# Editing a nanobody against a Verrucomicrobiaceae plasmid stabilization protein

The target, a plasmid stabilization protein from Verrucomicrobiaceae: MRLTYTAEARMELVDAARYYRGCSQKLGREFKQQVEAAEDDILLHPEAWRPLDATYRRKLLRQFPYGLLYHEPEPGWIEIVAVMHLHREPDYWRRRVE

The starting binder, a nanobody (VHH): QLQLQESGPGLVKPSETLSLTCTVSGGSIDSEYNLWGWIRQPPGKGLEWIGHISANGIPRYEPSLENRVTISVDTSKNQFSLKLSSVTAADTAVYYCARHDIRLGSEHRGQGTLVTVSS

Predicted complex (target, then binder):
Amino acid sequence: MRLTYTAEARMELVDAARYYRGCSQKLGREFKQQVEAAEDDILLHPEAWRPLDATYRRKLLRQFPYGLLYHEPEPGWIEIVAVMHLHREPDYWRRRVE
Amino acid sequence: QLQLQESGPGLVKPSETLSLTCTVSGGSIDSEYNLWGWIRQPPGKGLEWIGHISANGIPRYEPSLENRVTISVDTSKNQFSLKLSSVTAADTAVYYCARHDIRLGSEHRGQGTLVTVSS
């Protein structure tokens, strides 16, 4: 099973990671660890996390105000379409996948 | 106990700057584990994140608002603030200040204040 990020999701990930690293090296490491843990959870149990609709799901990070929004476009492929800040407009990402 | 209280004008004219202050009591704005943020709820809609600022003054903003938003911290007054420039009727909302505590993964919000953008 493989996991990829869309270009927009990759930019959100990099921007969030850079932000927390700027706040402190410790928060930068913790953010990265929490993202990696969420990726692993999705790969292990892709159907376990909160459905947003028939196609897309969201895995929340445990401590940071972010979620990974993803789908499975083909069997064995997870695509992350957003690294979404908590309380962002709930559907802001949908234009990316229309 | 941590308390957050929003203050500022409830009525702002179109094209002007919306300015709000959050006064923090029962806690300090200096912990690296805290993010001090602004969220809003337009009439009939869900919550929308505006941005937050770290204790060391590093802000992060919602990309669609980034060019109009400034969030600042004043540690001497234990306050943080929001300025949203060039407002329109679409900026009418209940505005909340909030603390996100990264150690606990929890959020504490103020009571909220309605800001109406109207001629």

Residues are numbered sequentially along each chain, not by an antibody scheme. Every structure and binding effect described here is computed rather than measured.

The modelled site on the target includes a largely helical stretch from D15 to E30, where Y19, Y20, C23 and L27 offer surfaces to pack against. It also takes in R62 to Y66 and H85 to R88, mostly loop segments that mix rings with polar groups.

Each mutant is made from, and compared with, the best design so far, called the reference. The first reference is the starting binder, which cannot be placed on the target with confidence.

## P59F

Carrying P59F in CDR2, the nanobody is predicted to bind more weakly than the reference. The edit trades proline's backbone constraint for a large aromatic side chain, but neither design is placed reliably enough for contacts to explain the loss.

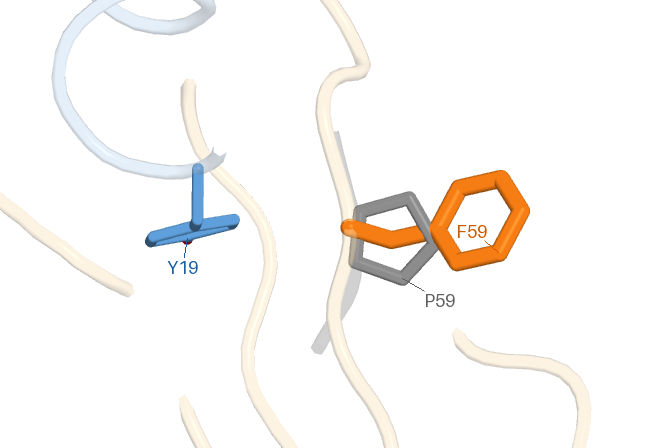
P59F near target Y19, with the old side chain gray, the new one orange and target residues blue, as in all the close-ups. Dashes in these pictures mark polar contacts in a single prediction; the discussion ignores those that don't recur across predictions.

## I58P

I58P alters the neighbouring CDR2 position, and the modelled grip loosens. Proline removes the backbone NH and restricts the chain's shape, which may not suit this loop, though the binding geometry remains uncertain.

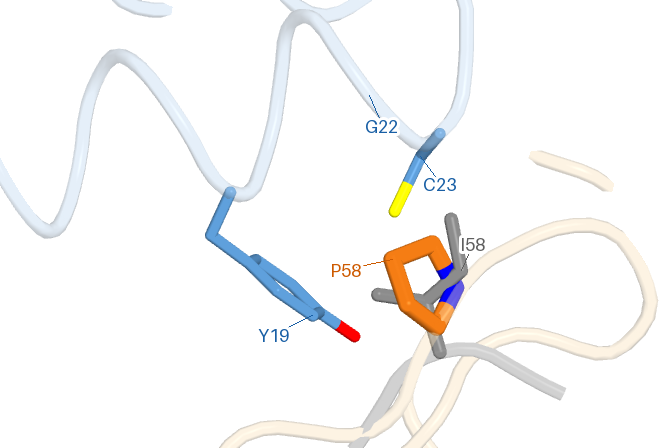
I58P with target Y19, G22 and C23.

## H100G

Relative to the reference, H100G in CDR3 makes a poorer predicted binder. There are no dependable contacts to compare. Glycine removes the side chain and frees the backbone, and either change could be costly.

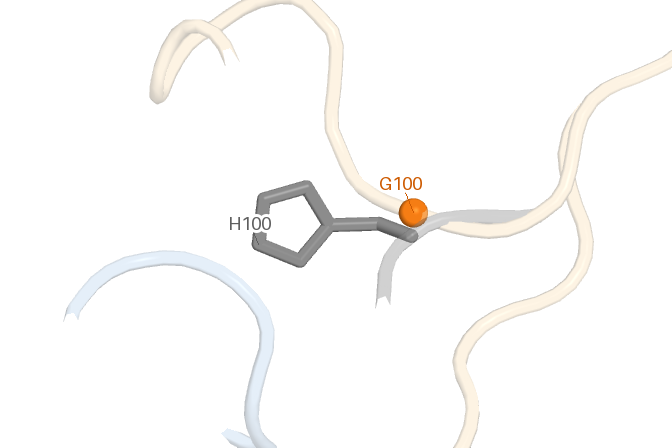
H100G, with the old binder laid onto the new pose and no target residue close enough to draw.

## H52W

With H52W in CDR2, the nanobody is expected to bind about as well as the reference. The larger ring brings neither a clear gain nor a settled position on the target, so H52 stays.

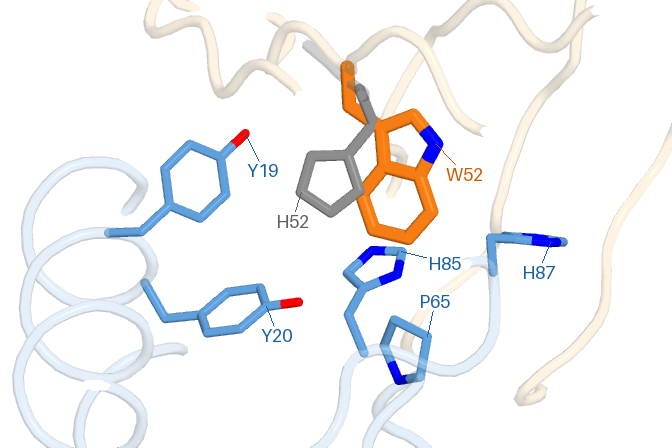
H52W with target Y19, Y20, P65, H85 and H87.

## I53M+E107S

I53M+E107S changes CDR2 and CDR3 together, and the computed grip weakens. One edit replaces a branched side chain with a flexible one, while the other removes a negative charge. Their effects cannot be separated, and no trustworthy interface points to either.

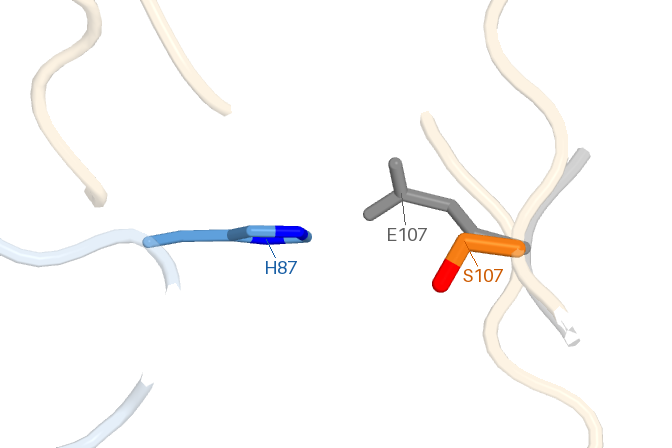
E107S with target H87.

## I102P

Compared with the reference, I102P in CDR3 lowers predicted affinity. Proline may bend the loop unfavourably or offer too little hydrophobic surface, but the complex is too uncertain to tell.

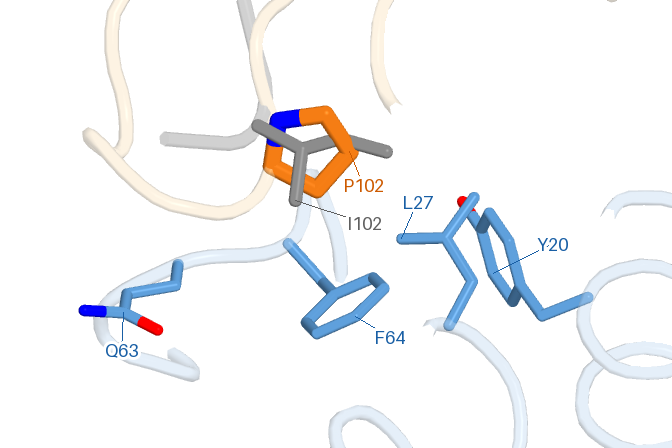
I102P with target Y20, L27, Q63 and F64.

## P59M

Carrying P59M, the nanobody is a weaker predicted binder than the reference, again without a reliable placement. Both methionine and phenylalanine fall short here, which suggests that CDR2 benefits from proline's rigidity at this position.

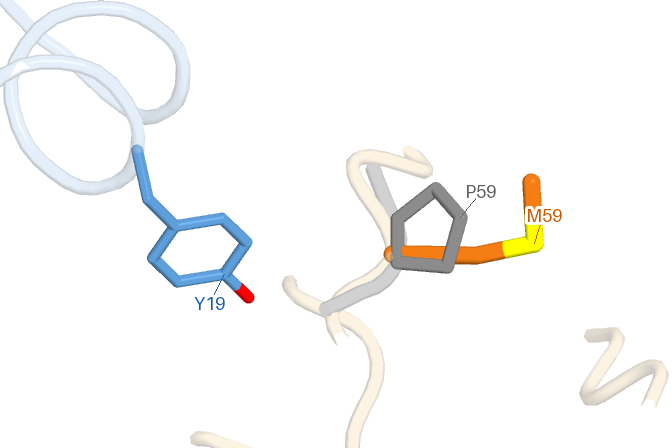
P59M with target Y19.

## I53V

I53V trims a CDR2 side chain, and the modelled grip stays about as it was. Valine keeps isoleucine's branching and hydrophobic character, which may be why it is tolerated, although contacts remain unresolved. The starting binder is still the reference.

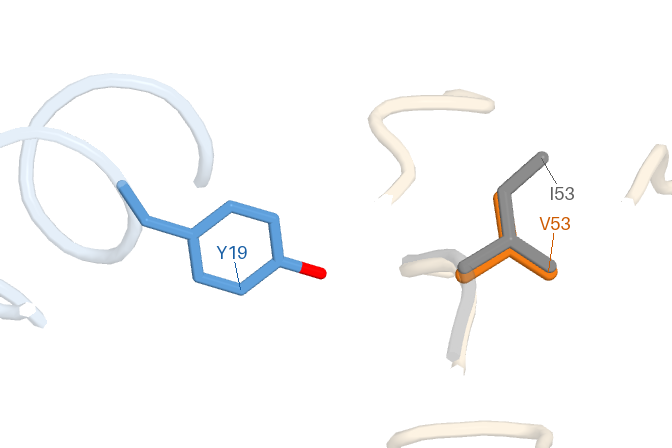
I53V with target Y19.

## I58L

Relative to the reference, I58L in CDR2 makes a better predicted binder. The nanobody now takes up a credible position, with the backbone of its L58 hydrogen bonding to target Y19 and the residue resting against target G22 and C23.

Leucine is the same size as isoleucine but branches one carbon farther from the backbone. That shape may fit better against the helix, where target G22 has no side chain, while allowing a backbone geometry that proline would restrict. I58L is carried forward.

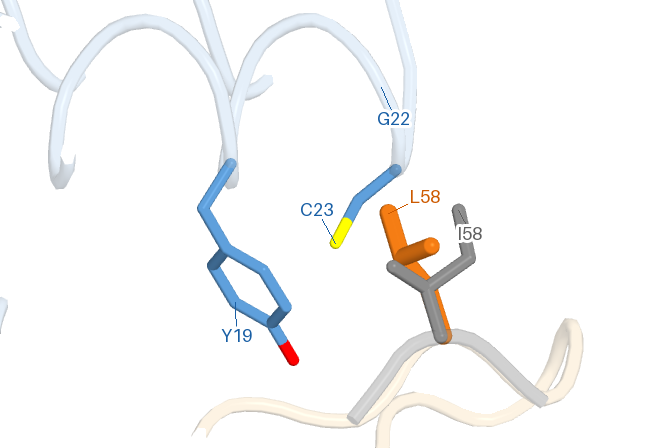
I58L with target Y19, G22 and C23.

## L58F

With L58F, the nanobody is predicted to bind far more weakly than the new reference. Leucine's contacts with target Y19, G22 and C23 give way to an uncertain placement of the whole binder. Hydrophobicity alone seems insufficient here, and a rigid aromatic ring is probably too bulky. L58 stays.

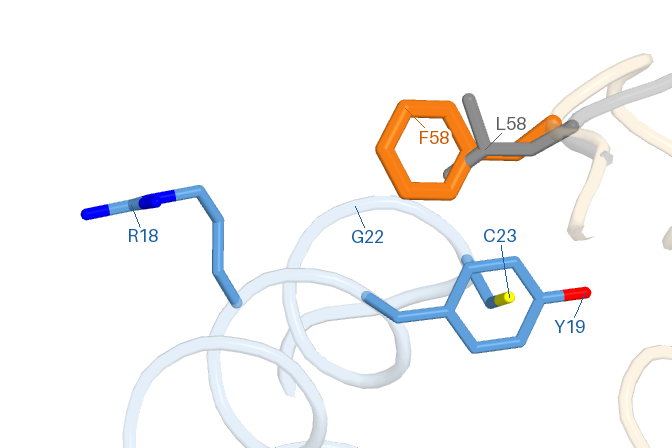
L58F with target R18, Y19, G22 and C23.

## Y33V

Y33V alters CDR1, and the computed grip loosens sharply. In the reference, binder Y33 hydrogen bonds to target K26 and lies against K26 and L27, whereas the mutant has no well-defined binding position. Valine lacks both the reach and the hydroxyl of tyrosine, so it plausibly fills neither role. Y33 is retained.

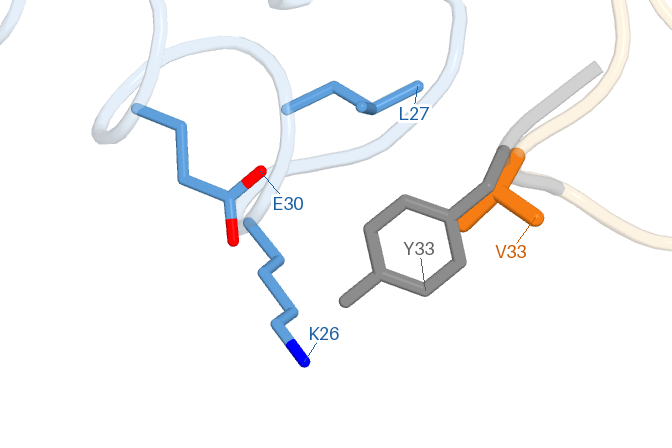
Y33V with target K26, L27 and E30.

## H100Y

Against the reference, H100Y in CDR3 improves predicted binding. Histidine hydrogen bonds to the backbone of target Q63 and touches P65. Tyrosine lacks that bond in this model but packs against both F64 and P65. A larger ring may cover this hydrophobic patch better, consistent with the loss seen for glycine.

Elsewhere, binder E32 gains a hydrogen bond to target S24, and binder H52 and P63 meet target H85 and R88, respectively. Binder L35 and I39 lose their packing with target Y20 and H87, and binder W49 loses its hydrogen bond to target H85. The gain may therefore reflect a wider adjustment. H100Y joins I58L in the reference.

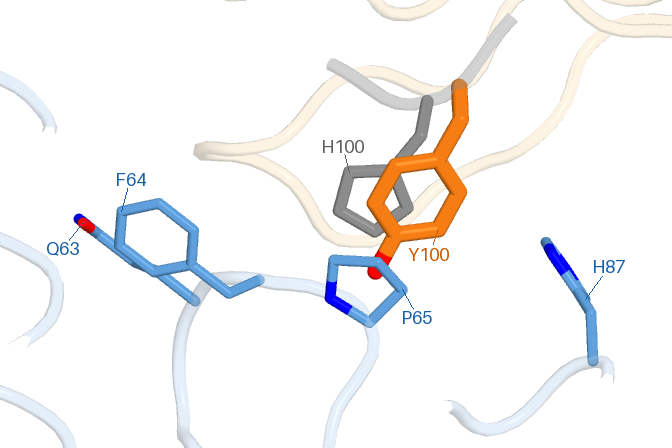
H100Y with target Q63, F64, P65 and H87.

## N56S+R60L

Carrying N56S+R60L in CDR2, the nanobody is expected to bind more weakly than the reference. Binder N56 hydrogen bonds to the backbone of target G22 and C23, which the shorter serine only grazes. Leucine at binder position 60 keeps arginine's packing against target Y19 but cannot make its hydrogen bond to Y66.

Binder H52 shifts its packing from target H85 to Y19 and gains hydrogen bonds to both, apparently without making up the difference. The lost polar contacts are a likely cause, though neither edit can be singled out. Both are dropped.

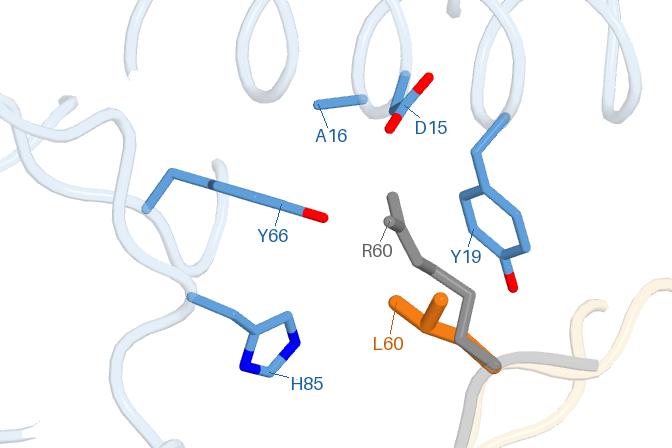
R60L with target D15, A16, Y19, Y66 and H85.

## S54T+R103K

The binder is altered by S54T+R103K, and its modelled grip tightens. In CDR2, threonine only brushes target Y19 and C23, as serine does. In CDR3, arginine makes marginal contact with target R62 and Q63, whereas lysine hydrogen bonds to Q63 through its own backbone. This hints at a better seated loop, since the charge is unchanged.

Binder L35 and I39 regain their packing with target Y20 and H87, and binder W49 forms a backbone-to-backbone hydrogen bond with H87. In exchange, binder H52 and L58 lose packing with target H85 and Y19, respectively, and binder N56 loses its bond to target G22. The credit belongs to the pair, and both edits enter the reference.

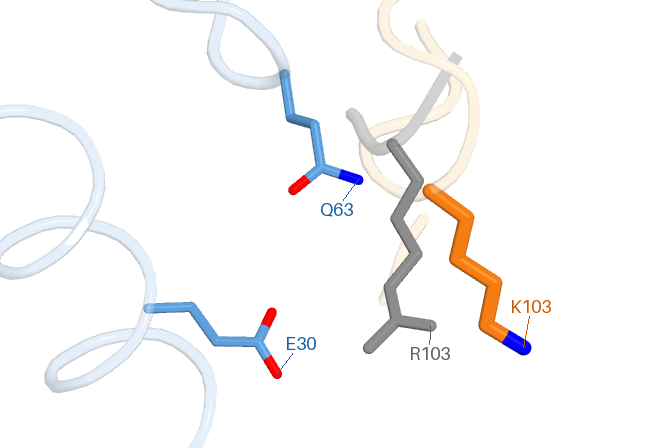
R103K with target E30 and Q63.

## I102Y+E107G

Relative to the reference, I102Y+E107G in CDR3 makes a far poorer predicted binder. Before the edits, binder I102 sits against target L27 and F64, and binder E107 hydrogen bonds to target H87. Afterwards, no convincing complex emerges. Tyrosine may crowd the hydrophobic contact, while glycine removes the carboxylate and may loosen the loop. Either could be responsible, and neither is kept.

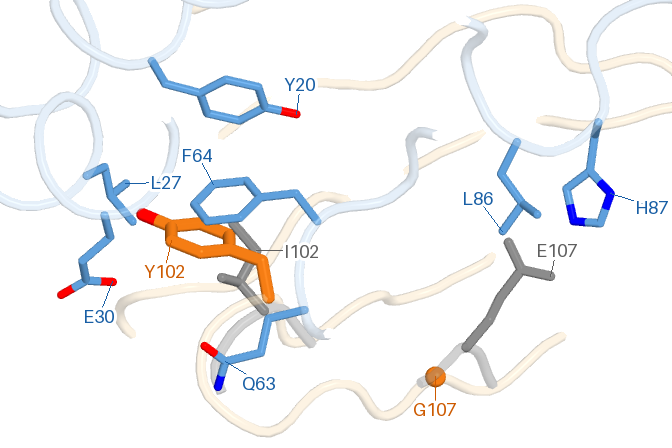
I102Y+E107G laid onto the reference's pose, with target residues including L27, F64 and H87.

## R60K+Y100S

With R60K+Y100S, spanning CDR2 and CDR3, predicted binding is far weaker than that of the reference. There, binder R60 lies along target A16 and Y19 and hydrogen bonds to Y66. Binder Y100 covers target Q63, F64 and P65, and by this stage also hydrogen bonds to the Q63 backbone.

The mutant cannot be placed reliably. Lysine keeps the charge but lacks arginine's flat hydrogen-bonding group, and serine gives up the ring, so both could contribute. The reference stands.

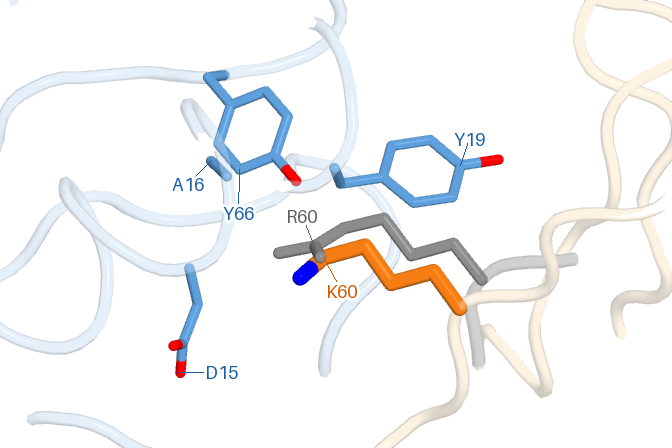
R60K with target D15, A16, Y19 and Y66.

## The best design: S54T+I58L+H100Y+R103K

The final sequence: QLQLQESGPGLVKPSETLSLTCTVSGGSIDSEYNLWGWIRQPPGKGLEWIGHITANGLPRYEPSLENRVTISVDTSKNQFSLKLSSVTAADTAVYYCARYDIKLGSEHRGQGTLVTVSS

This design is predicted to bind far better than the starting nanobody, and its interface is modelled with moderate confidence.

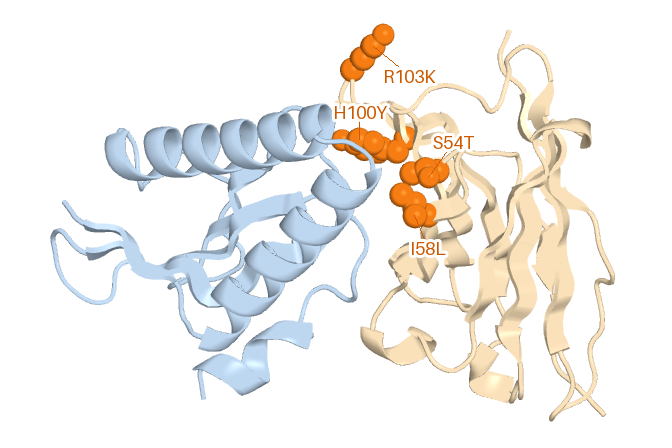
The whole final complex, with the target pale blue, the binder pale orange and side chains that differ from the start as orange spheres.

## What this target wants from a binder

Along the target's helical stretch, the predictions favor leucine at binder position 58, beside target Y19 and C23, and tyrosine at 33, reaching target K26, L27 and E30. Over target F64 and P65 they favor tyrosine at 100, with the aliphatic binder I102 bridging target L27 and F64.

Polar side chains appear useful at binder R60, bonding to target Y66, and binder E107, bonding to target H87. The evidence for these, as for binder N56, T54 and K103, comes only from paired edits. The binder's framework also takes part in the model, though it is untested: its I39, L47 and W49 pack around target H87, and its E62 forms a salt bridge with target R88.

The predictions disfavor isoleucine, proline or phenylalanine at binder position 58, small replacements for the rings at 33 and 100, proline at 102, and large hydrophobic substitutes for P59. Overall, they favor modest changes of shape that preserve aromatic packing and the reach of polar side chains.